The surface covered by the binder, a nanobody, lay on a PqqD family protein from Desulfosarcina ovata, where a β-strand ran beside a group of helices and nonpolar side chains mingled with charged ones. All structures and effects on binding described here were computed, and none was measured in an experiment.

Target sequence: MSNMAAMRKPSSNQLTRTAALDCVPVKNSRVITRRMENGLVRITYPATQNTWFAKLANVFARKAPDRVFVRKLELDHLGTSVWHMIDARQSVQTIIRHFAAAQQLSSREAEVSVTQFLRELGRRGIIGMRQAP

Starting nanobody: QVQLQESGGGLVQAGGSLRLSCAASGRTFRLYTMGWFRQAPGKEREFVAAISSSGDTTNYADSVKGRFTISRDNAKNTVYLQMNSLKPEDTAVYYCAASRFLLRDTEYSYWGQGTQVTVSS

Structure prediction before any mutation:
């Protein structure tokens, strides 16, 4: 009799995905948001210019401070709708479900769209993730 | 990921019209902001037009306002550029592009191979 039960382990991708979907996104209080006249959200946030020459200057010139630029990110109607769901209470999974329902998307389409959007905001420092208790 | 393929380019006389199409493959086409860009020989690629994922918002370069119309058909996964009152200055390779999800940012991550438009005097 083969040991088939010992070969069934959950994949690490599934566990990582489940943990990420349970996280709660939180807006960075240091960004500035404005509702434009057309109802869309514009986010103003600080960014560091990370050029090859700036990195060399820091190494050789002893201390060139990083240059901080103010950048603006404008959301479309769908991005604005997701932005309003980020309330420091709803998990990523809950936001995906609400977005899927509101836009008549499959859960897979909504998951791809919402997670890519949140990842892009996170890379820019516009949001952070709080782990589920 | 989305893959884009333009068609409908060709030779047309000044004052004429041409309609470009861009077929997209991918599950989430209706979530992308789509744009058209063009590049004439020896010049940098320039923005022509963009349309939001829903189709409700459009933007145009000043040089084409009133002459070009961008549209989309989300059921056919296709975006169009209707070009009217064509001028020799419109001669270029035209590229279809798709931006990242849910942003109006001009950063476009997916590009077609381009289609040639030539406007003769």
């Amino acid at each position: 009799m083969s040991n088939m039960a010992a070969m069934r382990k959950p994949s690490s991708n599934q566990l990582t995905r489940t943990a990420a979907l349970d996280c709660v996104p939180v807006k960075n209080s240091r960004v500035i948001t404005r509702r434009m006249e057309n109802g869309l959200v514009r986010i103003t946030y600080p960014a560091t210019q990370n050029t090859w020459f700036a990195k060399l200057a820091n190494v050789f010139a002893r201390k060139a401070p990083d240059r901080v630029f103010v950048r603006k990110l404008e959301l479309d109607h769908l991005g604005t709708s997701v932005w309003h769901m980020i309330d420091a209470r709803q998990s990523v999974q809950t936001i995906i479900r609400h977005f899927a329902a509101a836009q008549q998307l499959s859960s897979r389409e909504a998951e791809v769209s919402v997670t890519q959007f949140l990842r892009e905001l996170g890379r820019r420092g516009i949001i952070g993730m709080r782990q589920a208790p | 990921q989305v893959q884009l393929q333009e068609s409908g380019g060709g030779l047309v006389q000044a004052g004429g019209s041409l309609r470009l199409s861009c077929a997209a493959s991918g599950r989430t086409f209706r979530l992308y902001t789509m744009g058209w860009f063009r590049q004439a020989p020896g010049k940098e690629r320039e923005f022509v037009a963009a349309i939001s994922s829903s189709g409700d918002t459009t933007n145009y370069a000043d040089s084409v306002k009133g002459r070009f119309t961008i549209s989309r058909d989300n059921a056919k996964n296709t975006v169009y550029l209707q070009m009217n009152s064509l001028k020799p200055e419109d001669t270029a390779v035209y590229y279809c592009a798709a931006s990242r999800f849910l942003l109006r940012d001009t950063e476009y991550s997916y590009w077609g191979q381009g289609t040639q438009v030539t406007v003769s005097s």

Residues were numbered sequentially along each chain, not by an antibody scheme. Each round made one replacement in the best design so far, called the reference. The first reference was the starting nanobody, which could not be placed on the target with confidence.

## Round 1: Leu31 to Arg

Leu31, in the binder's first recognition loop (CDR1), had no assignable partners when it was changed to Arg. The variant came out behind in the prediction. Its placement was also uncertain, so no contact could explain the result.

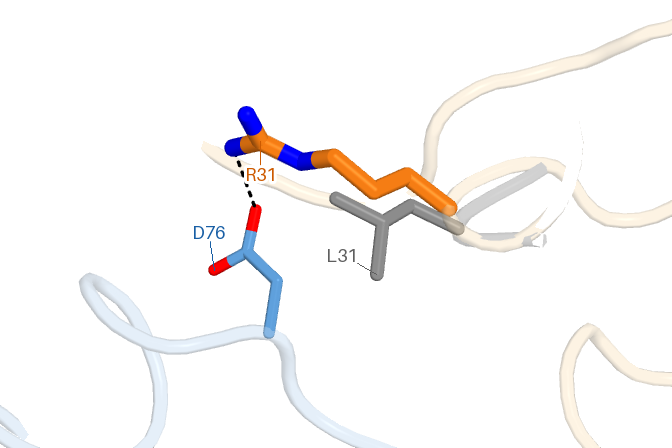
Leu31 to Arg, with the old binder laid onto the new pose, the old side chain in gray, the new one in orange and target Asp76 in blue. Throughout, dashed lines are the polar contacts of just the one model drawn; some don't hold up in repeat predictions, and the text doesn't count them.

## Round 2: Thr106 to Asp

Asp replaced Thr106 in the binder's CDR3, another residue with no reliable position against the target. This design came out ahead in the prediction and became the reference. Asp106 made no consistent contact with the target, leaving the gain unexplained.

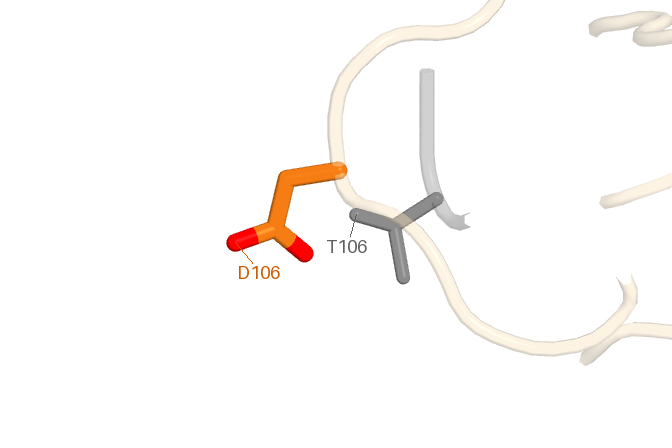
Thr106 to Asp, with the old binder laid onto the new pose and no target residue near enough to draw.

## Round 3: Leu102 to Ile

Binder Leu102, in CDR3, rested against target Leu73 and Phe117 and was exchanged for its isomer, Ile. The prediction put the variant far ahead, and it was carried forward. Ile102 touched the same two residues, while binder Asp106 gained a salt bridge to target Arg71. Ile branches next to the backbone and favors extended conformations, so it may have settled the loop along the target's strand.

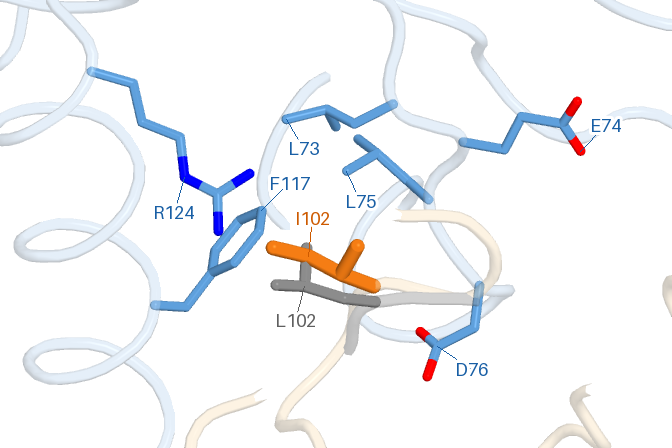
Leu102 to Ile, beside target Leu73 through Asp76, Phe117 and Arg124.

## Round 4: Phe101 to Asp

Asp took the place of Phe101 in the binder's CDR3. The Phe had nestled among target Leu78, Gly79, Val82, Phe99, Ser113 and Phe117, with a main-chain hydrogen bond to target Asp76. The variant fell far behind in the prediction. It could no longer be placed reliably, probably because this largely nonpolar pocket could not compensate a small carboxylate for leaving water.

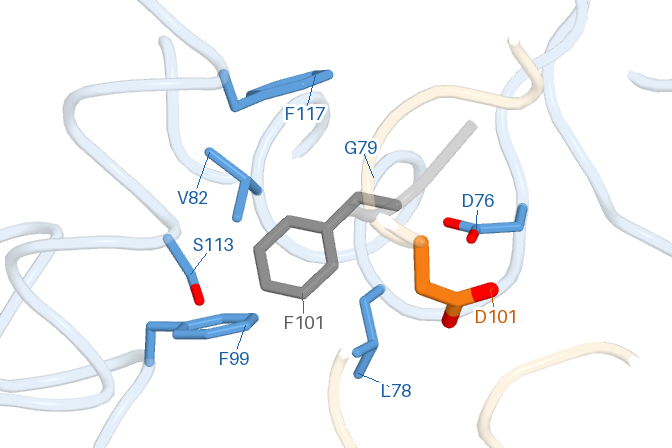
Phe101 to Asp, among target Asp76, Leu78, Gly79, Val82, Phe99, Ser113 and Phe117.

## Round 5: Arg104 to Pro

Binder Arg104, in CDR3, lay against target Glu74 and shared a backbone hydrogen bond with it before being changed to Pro. The two designs came out about level in the prediction, and the reference stood.

Pro, which has no amide hydrogen to donate, made no lasting contact. Binder Thr57, Asn59 and Asp106 also lost their respective partners, target Leu40, Glu74 and Arg71. New contacts may have offset these losses: binder Arg30 hydrogen-bonded to the backbone of target Gln103, and binder Leu31 and Leu103 met target Leu78 and Glu74, respectively.

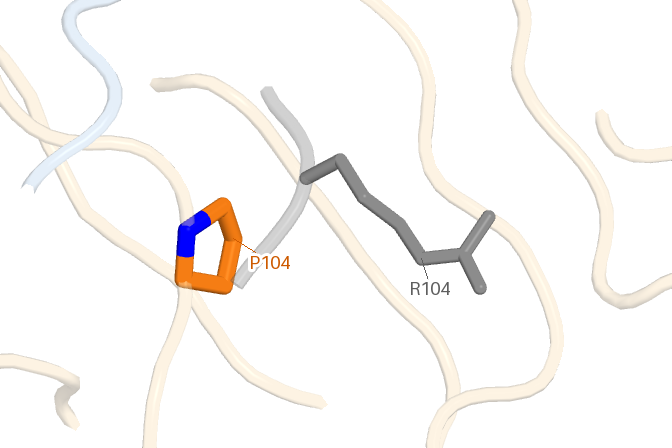
Arg104 to Pro, with the old binder overlaid on the new pose and no target residue within drawing range.

## Round 6: Arg100 to Gln

Gln replaced binder Arg100, a CDR3 residue that both leaned on and hydrogen-bonded to target Ser113 and Gln116. In the prediction, this design came out behind. Gln100 still touched Ser113 but made neither bond, suggesting that the reach and multiple donors of Arg suited this helix. New contacts from binder Thr28 to target Glu109 and from binder Asp105 to target Leu73 did not make up the difference.

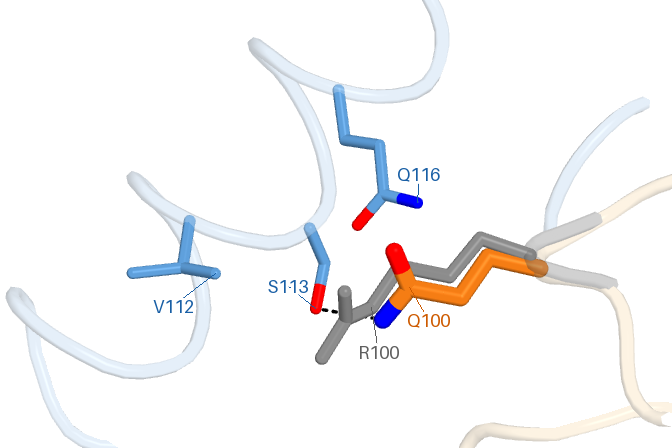
Arg100 to Gln, near target Val112, Ser113 and Gln116.

## Round 7: Asn59 to Tyr

In the binder's CDR2, Asn59, a hydrogen-bond partner of target Glu74, became Tyr. The prediction placed it behind the reference. Tyr kept a bond to Glu74, so the local contacts offered little explanation. Elsewhere, binder Arg27 came close to target Arg108, a possible source of repulsion.

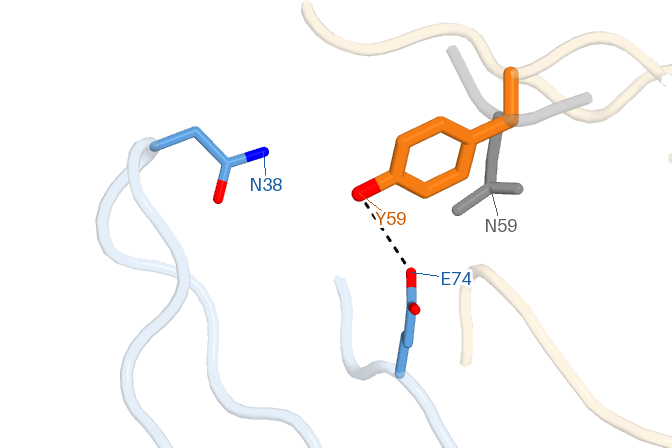
Asn59 to Tyr, with target Asn38 and Glu74.

## Round 8: Thr57 to Arg

Binder Thr57, also in CDR2, sat against target Leu40 and was replaced by Arg. The variant came out far behind in the prediction. Arg57 instead touched target Asn38 and hydrogen-bonded to its backbone. A polar bond from a long, flexible side chain was apparently a poor trade for compact packing against Leu40.

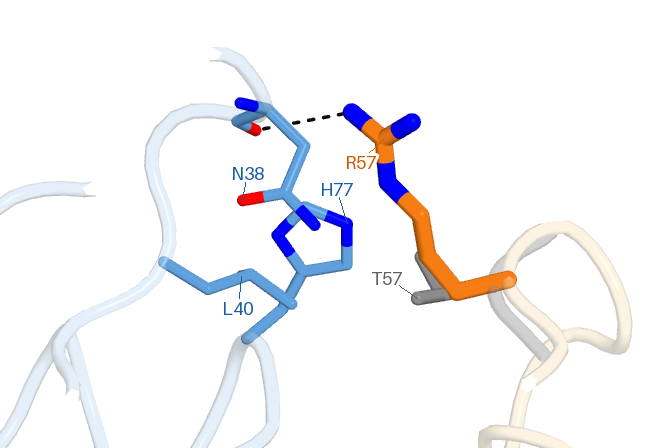
Thr57 to Arg, near target Asn38, Leu40 and His77.

## Round 9: Arg104 to Lys

Lys was substituted for binder Arg104, which had both packing and a backbone bond with target Glu74. This design finished behind in the prediction. Lys retained the charge and the packing but lost the bond. Pro had lost that bond too with no net penalty, so its loss alone did not explain the outcome.

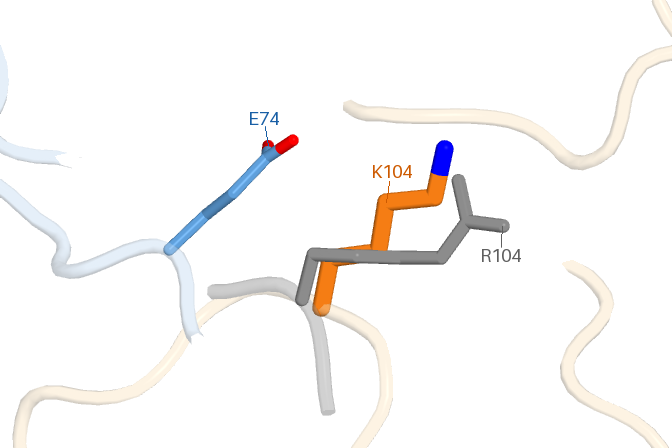
Arg104 to Lys, beside target Glu74.

## Round 10: Asp105 to Leu

Binder Asp105, in CDR3, formed a salt bridge with target Arg124 and was changed to Leu. The replacement left the design far behind in the prediction. Leu105 found no stable partner, and hydrogen bonds from binder Asn59 to target Glu74 and from binder Arg100 to target Gln116 disappeared. Binder Glu107 also approached the like-charged target Glu120. The salt bridge had probably helped to align the wider interface.

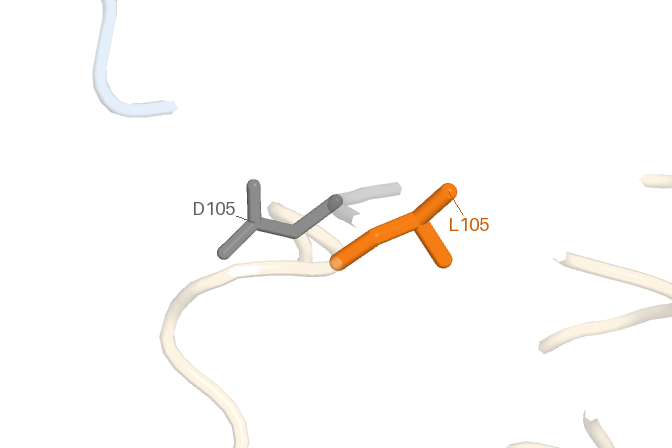
Asp105 to Leu, with the old binder laid onto the new pose and no target residue close enough to show.

## Round 11: Phe101 to Met

Met replaced binder Phe101 in the pocket bordered by target Leu78, Phe99 and Phe117. It came out behind in the prediction. Met reached all the same pocket residues and preserved the backbone bond to target Asp76, while binder Asp105 gained contact with target Leu73. A flexible chain presumably filled the space less well than a broad, rigid ring.

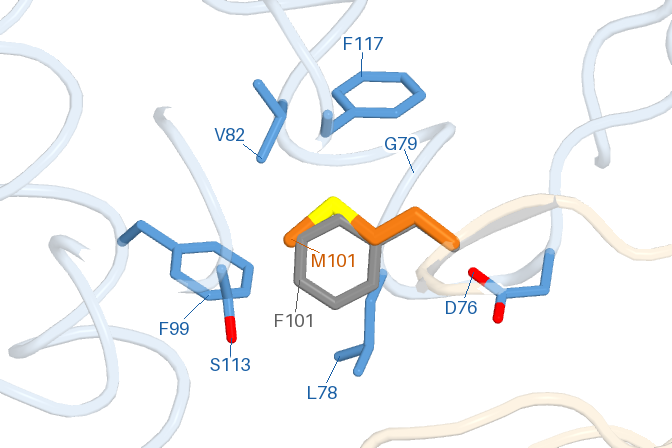
Phe101 to Met, among target Asp76, Leu78, Gly79, Val82, Phe99, Ser113 and Phe117.

## Round 12: Leu103 to Arg

Binder Leu103, in CDR3, touched target Asp76 and paired its backbone with that of target Glu74. With Arg in its place, the design landed far behind in the prediction.

Arg103 kept the backbone bond and spread across target Leu40, Glu74, Leu75 and Asp76. Binder Leu31 also reached target Leu78, and binder Glu107 formed a salt bridge with target Arg124. However, binder Thr33, Thr57 and Asn59 lost their contacts with target Asp76, Leu40 and Glu74, respectively. The longer side chain may have crowded its neighbors off their partners.

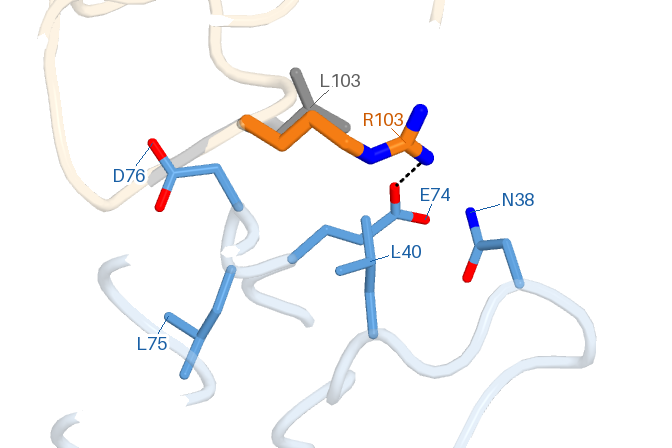
Leu103 to Arg, with target Asn38, Leu40, Glu74, Leu75 and Asp76.

## Round 13: Phe101 to Asn

Binder Phe101, the occupant of the target's nonpolar pocket, was next changed to Asn. The prediction put this variant far behind. No dependable placement emerged, suggesting that a small polar group suited the pocket poorly even without a charge.

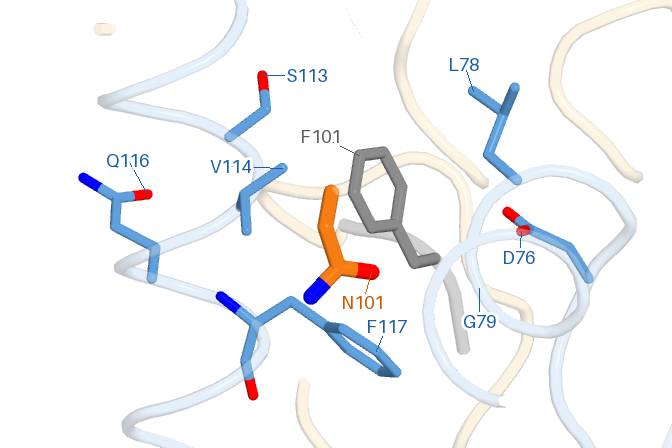
Phe101 to Asn, with the variant laid onto the earlier design's pose near target Asp76, Leu78, Ser113 and Phe117.

## Round 14: Phe101 to Ala

Replacing binder Phe101 with Ala removed the ring that had touched target Leu78, Val82, Phe99 and Phe117. The design came out far behind in the prediction. Its position on the target became uncertain. A methyl group is nonpolar but probably left most of the pocket empty.

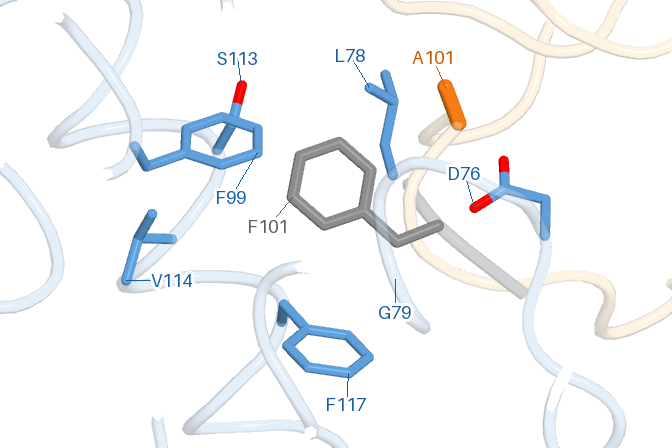
Phe101 to Ala, among target Asp76, Leu78, Gly79, Phe99, Ser113, Val114 and Phe117.

## Round 15: Ser53 to Pro

Ser53, in the binder's CDR2, only grazed target Leu78 and was replaced by Pro. This variant came out ahead in the prediction and became the reference. Pro53 rested against both target Asp76 and Leu78. Its ring likely supplied more nonpolar surface and may also have stiffened the loop.

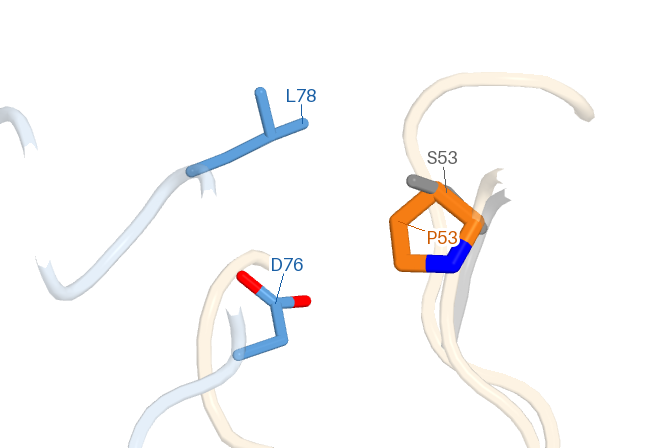
Ser53 to Pro, beside target Asp76 and Leu78.

## Round 16: Asp105 to Asn

Binder Asp105, which now touched target Leu73 as well as pairing with target Arg124, was changed to Asn. In the prediction the variant fell far behind. Asn105 held no regular contact, and binder Asn59 lost its bond to target Glu74, although binder Glu107 took up a salt bridge with Arg124. Since Asn is close to Asp in shape, this result and that for Leu pointed to a need for negative charge here.

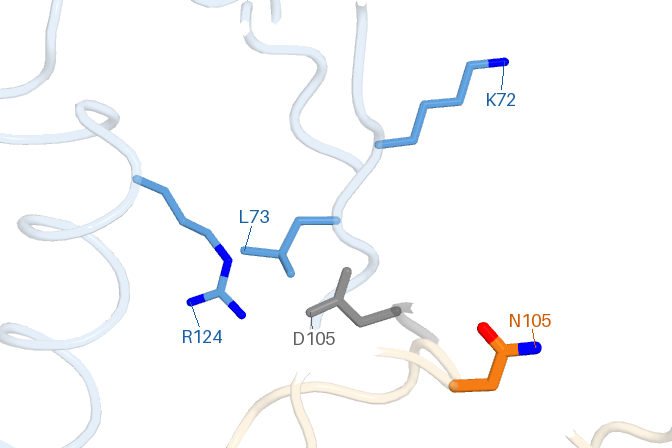
Asp105 to Asn, near target Lys72, Leu73 and Arg124.

## The resulting interface

The best design was that of round 15, which combined Thr106 to Asp, Leu102 to Ile and Ser53 to Pro. It came out far ahead of the starting nanobody in the prediction, with a confidently modelled interface.

Final nanobody: QVQLQESGGGLVQAGGSLRLSCAASGRTFRLYTMGWFRQAPGKEREFVAAISPSGDTTNYADSVKGRFTISRDNAKNTVYLQMNSLKPEDTAVYYCAASRFILRDDEYSYWGQGTQVTVSS

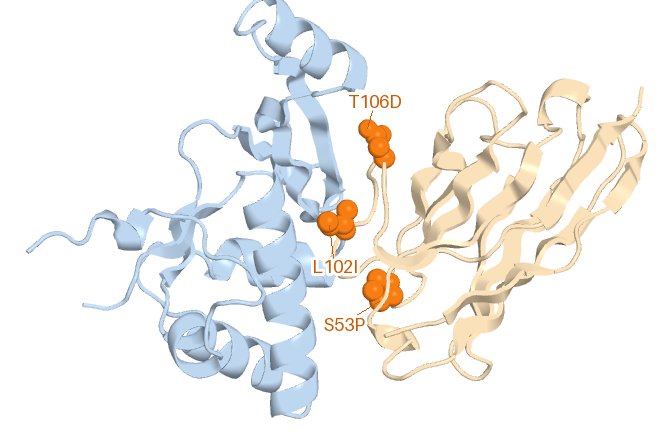
The whole final complex, with the target in pale blue, the binder in pale orange and the side chains that differ from the start as orange spheres.

The predictions favored a binder whose CDR3 hydrogen-bonded through the backbone of residues 101, 103 and 104 to target Glu74 and Asp76. Binder position 101 did best with a large aromatic side chain in the nonpolar pocket, followed in the chain by β-branched Ile102 and nonpolar Leu103. Charged binder residues flanked this core: Arg100 reached target Ser113 and Gln116, while Asp105 and Asp106 paired with target Arg124 and Arg71. In CDR2, the compact Pro53, Thr57 and Asn59 were preferred.

The predictions disfavored small or polar residues at binder position 101, loss of the charge at 105, and Arg at 57 or 103, even where it made new contacts. Lesser penalties attended Met at 101, Gln at 100, Tyr at 59 and Lys at 104, although that last position tolerated Pro.